The target is the PH domain-containing protein DDB_G0287875 from Dictyostelium discoideum.

Target sequence: SKGKSGWLLRKRPGRYDKLYSVSKADKYLRLYENEDTDNDPLYELSLENSIIELKQDLHLQLTLGNSERYIFTHESESEIVSWAQELQATMN

Starting nanobody (VHH) sequence: AVQLQASGGGFVQPGGSLRLSCAASGFTFGSYQMGWFRQAPGKEREFVSFIINSGRDIDYADSVKGRFTISRDNSKNTVYLQMNSLRAEDTATYYCARYDWKDDAFDIWGQGTQVTVSS

This is the structural model for those sequences.
Amino acid sequence: SKGKSGWLLRKRPGRYDKLYSVSKADKYLRLYENEDTDNDPLYELSLENSIIELKQDLHLQLTLGNSERYIFTHESESEIVSWAQELQATMN
Amino acid sequence: AVQLQASGGGFVQPGGSLRLSCAASGFTFGSYQMGWFRQAPGKEREFVSFIINSGRDIDYADSVKGRFTISRDNSKNTVYLQMNSLRAEDTATYYCARYDWKDDAFDIWGQGTQVTVSS
């Protein structure tokens, strides 16, 4: 996998936060406030021993090895499917 | 049975502190995100704070930022609310609740604990 970058919607109670998301071969998903990735990410999520599940309602559930759970979606069905495939490939 | 038991409320003077506890039973607590709400007489219930299952991501209502701290201890199935610099307007019944992201709703609620801030 060459990695993937793009916006994802992160589910919060009553809203979604738009986060610029970056996946690279180092098996981390990094979530940034905006596209300026020279800044520190808001979150660095280790994909080691994680579980990735694309639900029927096109929400991507990421459960990390430490049991942290993050829920993402996107306005585009093809984009959220692509993210699910990318994150699964990165873990392989 | 799924239950949330809030405790730790009481009477305190302005500027004082209280720590609320919410003990959970009957479900896998460490898999759920949790929130605190409050309701004063004659007012609608309002959001106070929210914490994800690991504790790494936290949110607060603007009215309590810098004064209240939410935390959790998954080994004790408990979520906490440390309330500092209390004001009269913090007087309310405080409720803890379990978040269900699929319904975008808090589906299980505690019975509440009374906090009264009065000189």

All structures and binding changes described here are computational predictions, and none has been checked by experiment.

The first mutant, Phe106Pro in the nanobody's CDR3 (each chain is numbered sequentially), is predicted to be severely damaging. Phe106 rests against Pro13 in a target loop, whereas the mutant yields no reliable model of the complex. Proline both removes the aromatic surface and restricts the backbone, and either effect could be responsible. The starting design remains the incumbent.

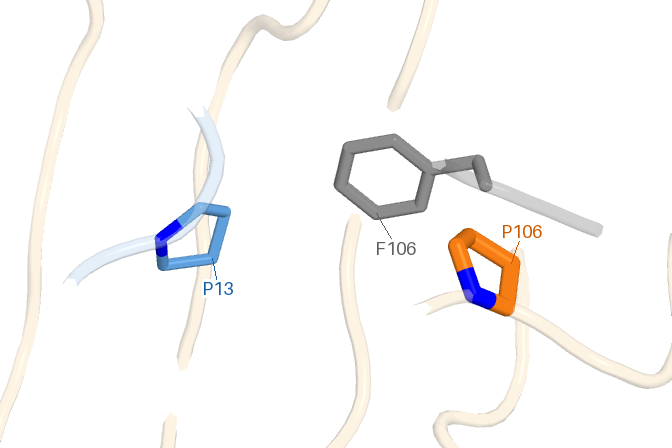
Phe106Pro beside target Pro13, with the old side chain in gray, the new one in orange and the target residue in blue. Here and below, any dashes link polar atoms that lie close in one sampled model; a bond that most other predictions lack is treated as absent in the text.

With Asn53Ser in CDR2, predicted affinity increases. Asparagine hydrogen-bonds to the target backbone at Ser67, while serine does so at Arg69. Binder Ser31 gains contacts with target Ser67 and Arg69, and binder Gln33 bonds to the backbone of target Lys11, although binder Ser54 and Arg56 lose their polar links to target Glu68. The shorter side chain may let CDR1 settle closer. This mutant becomes the incumbent.

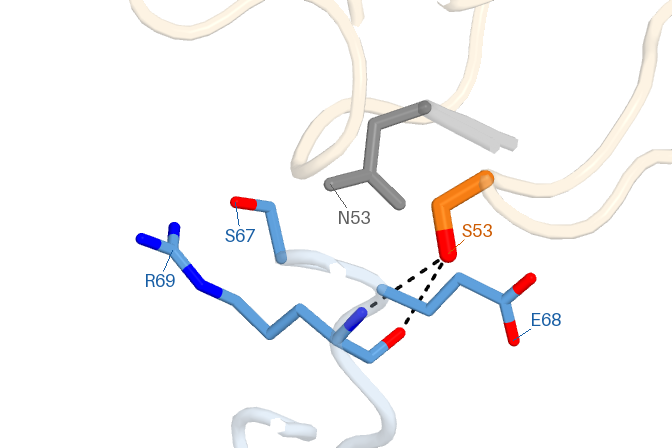
Asn53Ser with target Ser67, Glu68 and Arg69.

Predicted binding is greatly reduced by Asp57Pro in CDR2, and the edit is dropped. Despite lying near the like-charged target Asp17, the aspartate forms salt bridges with target Arg10 and Arg12 and a hydrogen bond with Tyr43. Proline can supply none of these, which probably explains why the mutant cannot be placed with confidence.

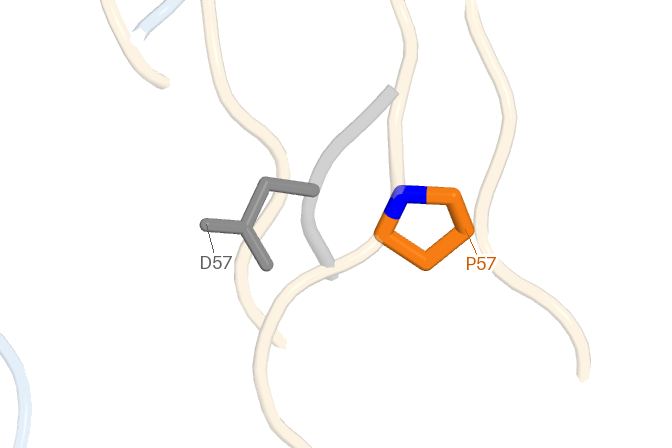
Asp57Pro, with the old binder laid onto the new pose and no target residue near enough to be drawn.

Tyr99Phe in CDR3 sharply decreases predicted affinity and is not kept. Tyr99 lies against target Arg12 and Pro13, and with phenylalanine the binding mode becomes uncertain. Only the hydroxyl is removed, and the modelled packing contacts do not explain so large a loss.

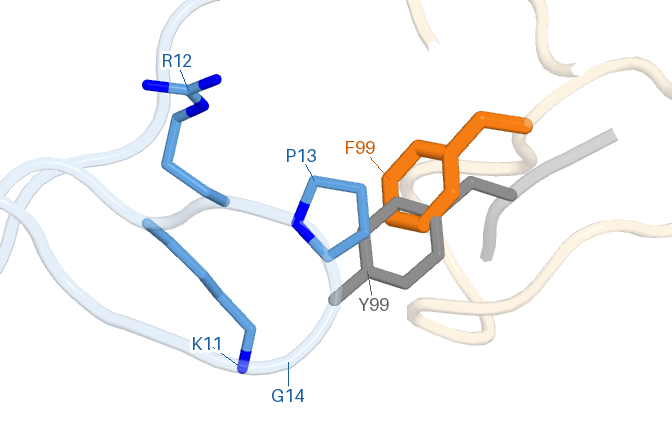
Tyr99Phe with target Lys11, Arg12, Pro13 and Gly14.

In CDR1, Gln33Gly is predicted to be highly damaging. Glycine lacks the amide that hydrogen-bonds to the backbone of target Lys11, and no dependable complex emerges. Losing that bond, perhaps together with added flexibility, is a plausible cause. The incumbent retains Gln33.

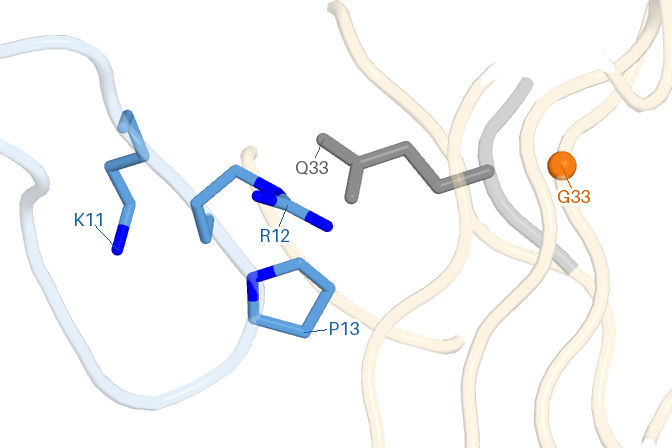
Gln33Gly with target Lys11, Arg12 and Pro13.

Gly30Asn, also in CDR1, is predicted to be advantageous. Glycine only grazes target Ser67, Glu68 and Arg69, whereas asparagine hydrogen-bonds to the backbone of target Asn66 and leans on Ser67. Binder Ser53 also comes to rest against target Glu68. A polar side chain here seems to reach backbone that glycine leaves unused, and the edit is carried forward.

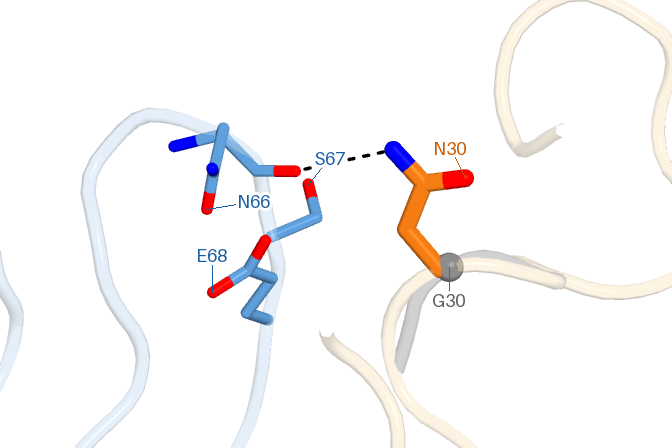
Gly30Asn with target Asn66, Ser67 and Glu68.

Asp59Glu in CDR2 leaves predicted binding essentially unchanged. Aspartate pairs with target Arg15, and the longer glutamate reaches Arg12 as well, while binder Arg56 gains a hydrogen bond to the backbone of target Leu42. The extra contacts bring no clear benefit, suggesting that either acid serves. The incumbent keeps Asp59.

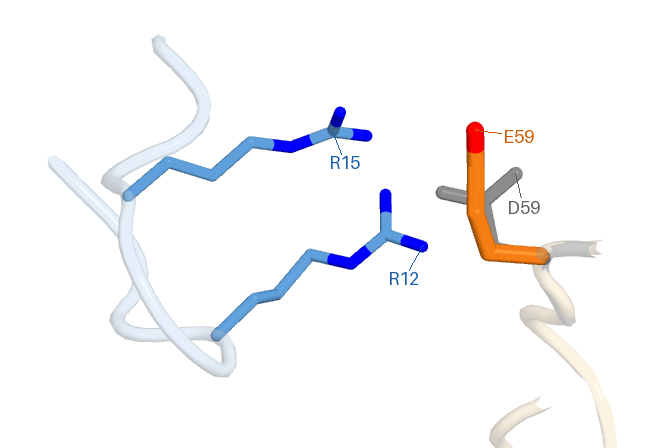
Asp59Glu with target Arg12 and Arg15.

For Phe50Arg in CDR2, predicted affinity decreases steeply. The phenyl ring sits against target Arg12 and Pro13, but the arginine mutant has no well-defined binding mode. Placing a positive charge beside Arg12, in an already basic stretch of the target, is likely to be repulsive. The edit is discarded.

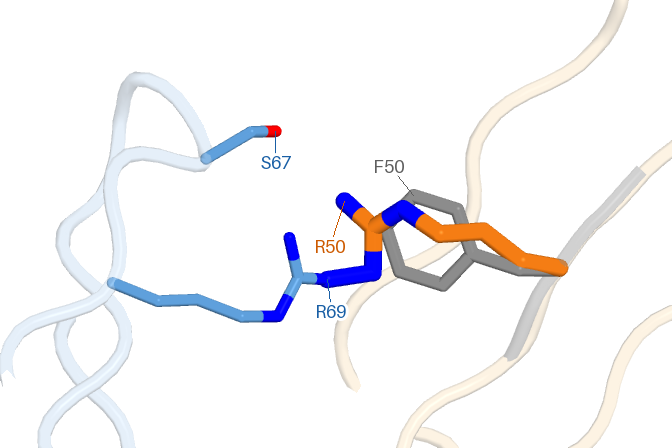
Phe50Arg, with the old binder laid onto the new pose and target Ser67 and Arg69 drawn.

With Phe50Asp at the same position, predicted binding is greatly improved. Aspartate still touches target Pro13 and turns the packing against Arg12 into a salt bridge. Target Arg12 also gains a hydrogen bond from binder Gln33 and packing from binder Ile52. Elsewhere, binder Ser31 and target Ser67 bond backbone to backbone, while binder Asp57 loses its bond to target Tyr43. The opposite outcomes of arginine and aspartate point to charge complementarity as the main requirement here. This mutant is the new incumbent.

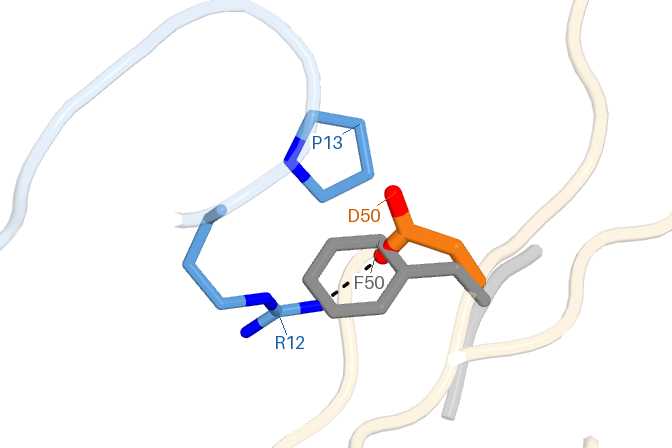
Phe50Asp with target Arg12 and Pro13.

Ile52Trp in CDR2 is predicted to be strongly damaging. Isoleucine contacts target Arg12 and Tyr43, whereas tryptophan spreads over Arg10, Lys11, Arg12 and Tyr70. Other contacts appear too, but binder Gln33 loses its hydrogen bonds to target Lys11 and Arg12, and the backbone pairing of binder Ser31 with target Ser67 breaks. The bulky ring appears to gain packing at the expense of these polar interactions, so the incumbent stands.

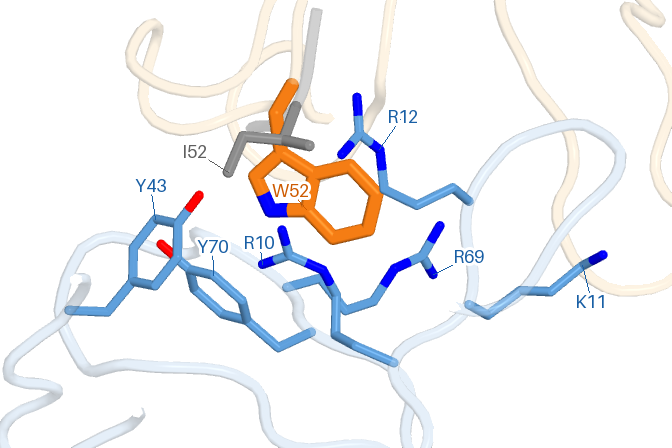
Ile52Trp with target Arg10, Lys11, Arg12, Tyr43, Arg69 and Tyr70.

Ser31Glu in CDR1 brings a large decrease in predicted affinity and is set aside. Serine hydrogen-bonds to the backbone of target Ser67 through both its main chain and its hydroxyl, and nestles against Arg69. With glutamate, the complex cannot be modelled reliably. Although an arginine is nearby, this close approach probably leaves too little room for a longer, charged side chain.

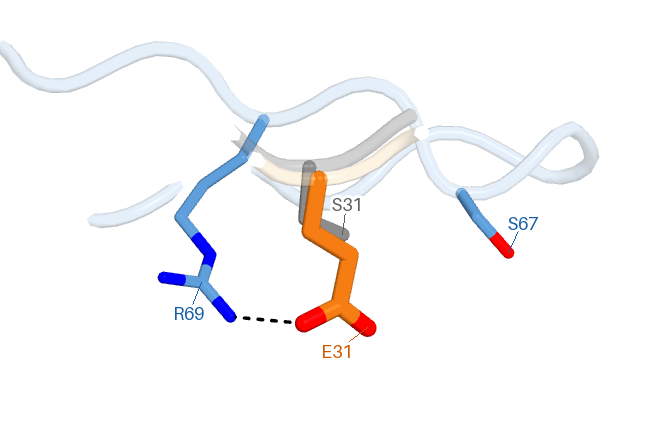
Ser31Glu with target Ser67 and Arg69.

Ile52Asp in CDR2 improves predicted binding. Where isoleucine offers only nonpolar contact with target Arg12 and Tyr43, aspartate lies against Arg10 and Arg12, forms a salt bridge with Arg10 and hydrogen-bonds to Tyr43. Binder Asp57 also engages target Arg12 more fully and gains a salt bridge with Arg15. A compact acid seems to suit this basic surface better than hydrophobic bulk, and the edit joins the incumbent.

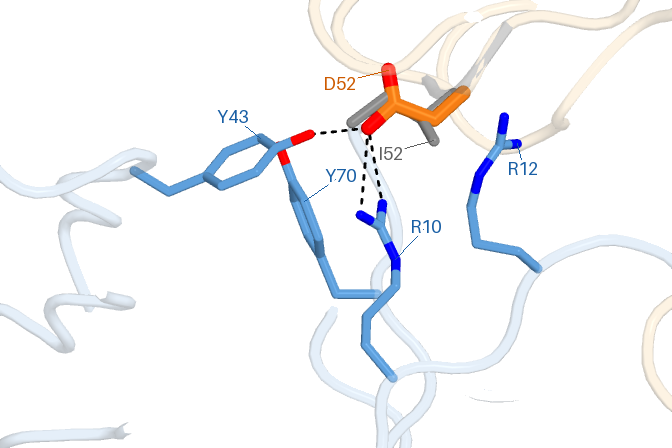
Ile52Asp with target Arg10, Arg12, Tyr43 and Tyr70.

Gln33Glu in CDR1 is predicted to be tolerated, with no clear gain. Glutamine hydrogen-bonds to target Arg12 and the Lys11 backbone, while glutamate instead rests on Arg12 and forms a salt bridge with it. Binder Arg56 gains a bond to target Tyr70, but binder Asp52 loses its packing against Arg12. These changes may roughly cancel, and Gln33 stays.

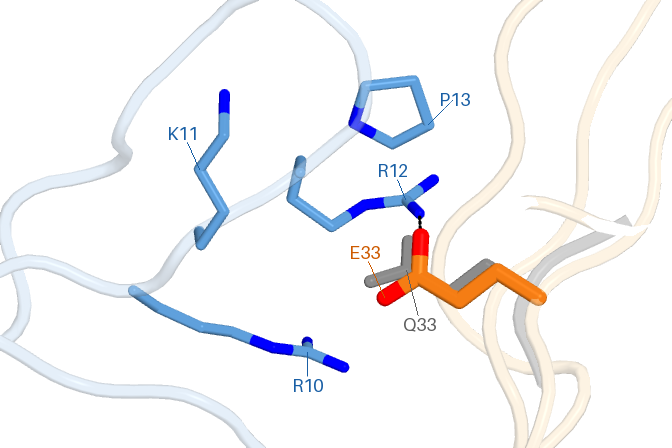
Gln33Glu with target Arg10, Lys11, Arg12 and Pro13.

With Ser53Tyr in CDR2, predicted binding is much reduced. Serine fits against target Glu68 and bonds to the Arg69 backbone, whereas tyrosine gives no trustworthy pose. Since serine also outperforms asparagine, space here is probably tight. The edit is not adopted.

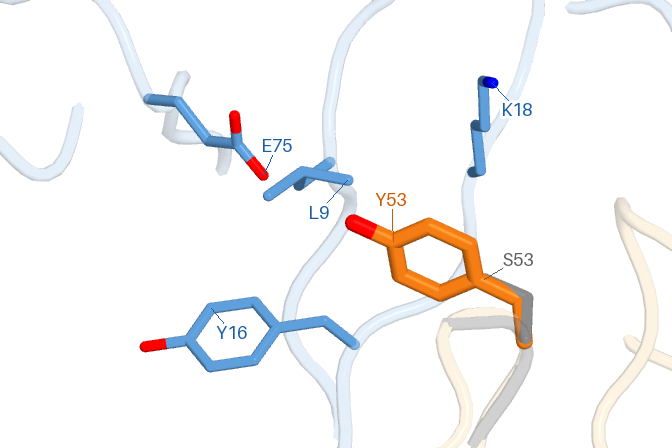
Ser53Tyr, with the old binder laid onto the new pose and target Leu9, Tyr16, Lys18 and Glu75 drawn.

The best design of the series is therefore Gly30Asn/Phe50Asp/Ile52Asp/Asn53Ser, whose predicted binding is greatly improved over the start and whose interface is modelled with confidence.

Final sequence: AVQLQASGGGFVQPGGSLRLSCAASGFTFNSYQMGWFRQAPGKEREFVSDIDSSGRDIDYADSVKGRFTISRDNSKNTVYLQMNSLRAEDTATYYCARYDWKDDAFDIWGQGTQVTVSS

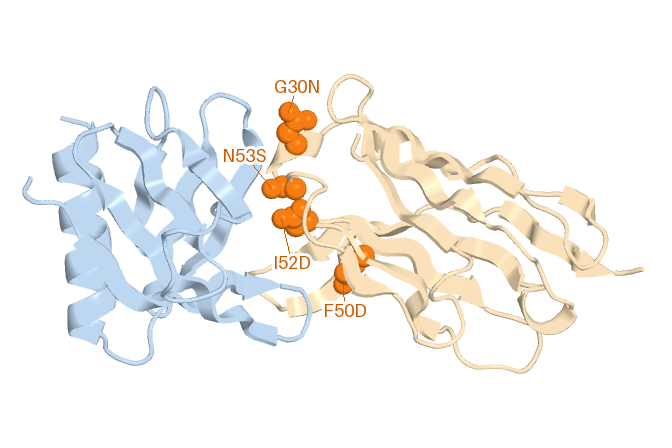
The whole final complex, with the target in pale blue, the binder in pale orange and the side chains that differ from the start as orange spheres.

The predictions favor, above all, an acidic CDR2 facing the target's arginines. Binder Asp50 pairs with target Arg12, Asp52 with Arg10, and Asp57 and Asp59 with Arg12 and Arg15; glutamate also serves at position 59. They further favor compact polar residues, binder Asn30, Ser31 and Ser53, that hydrogen-bond to the target backbone between Asn66 and Arg69, with glutamine or glutamate at position 33 to engage target Arg12.

In CDR3, the preferred designs keep Tyr99 and Phe106 against target Pro13. Binder Trp101 covers target Lys55, His59 and Ile71, and binder Asp104 pairs with target Lys11, although no mutant tests either position. The changes to avoid in the binder are a positive charge at 50, large aromatics at 52 or 53, glutamate at 31, glycine at 33, proline at 57 or 106, and removal of the Tyr99 hydroxyl.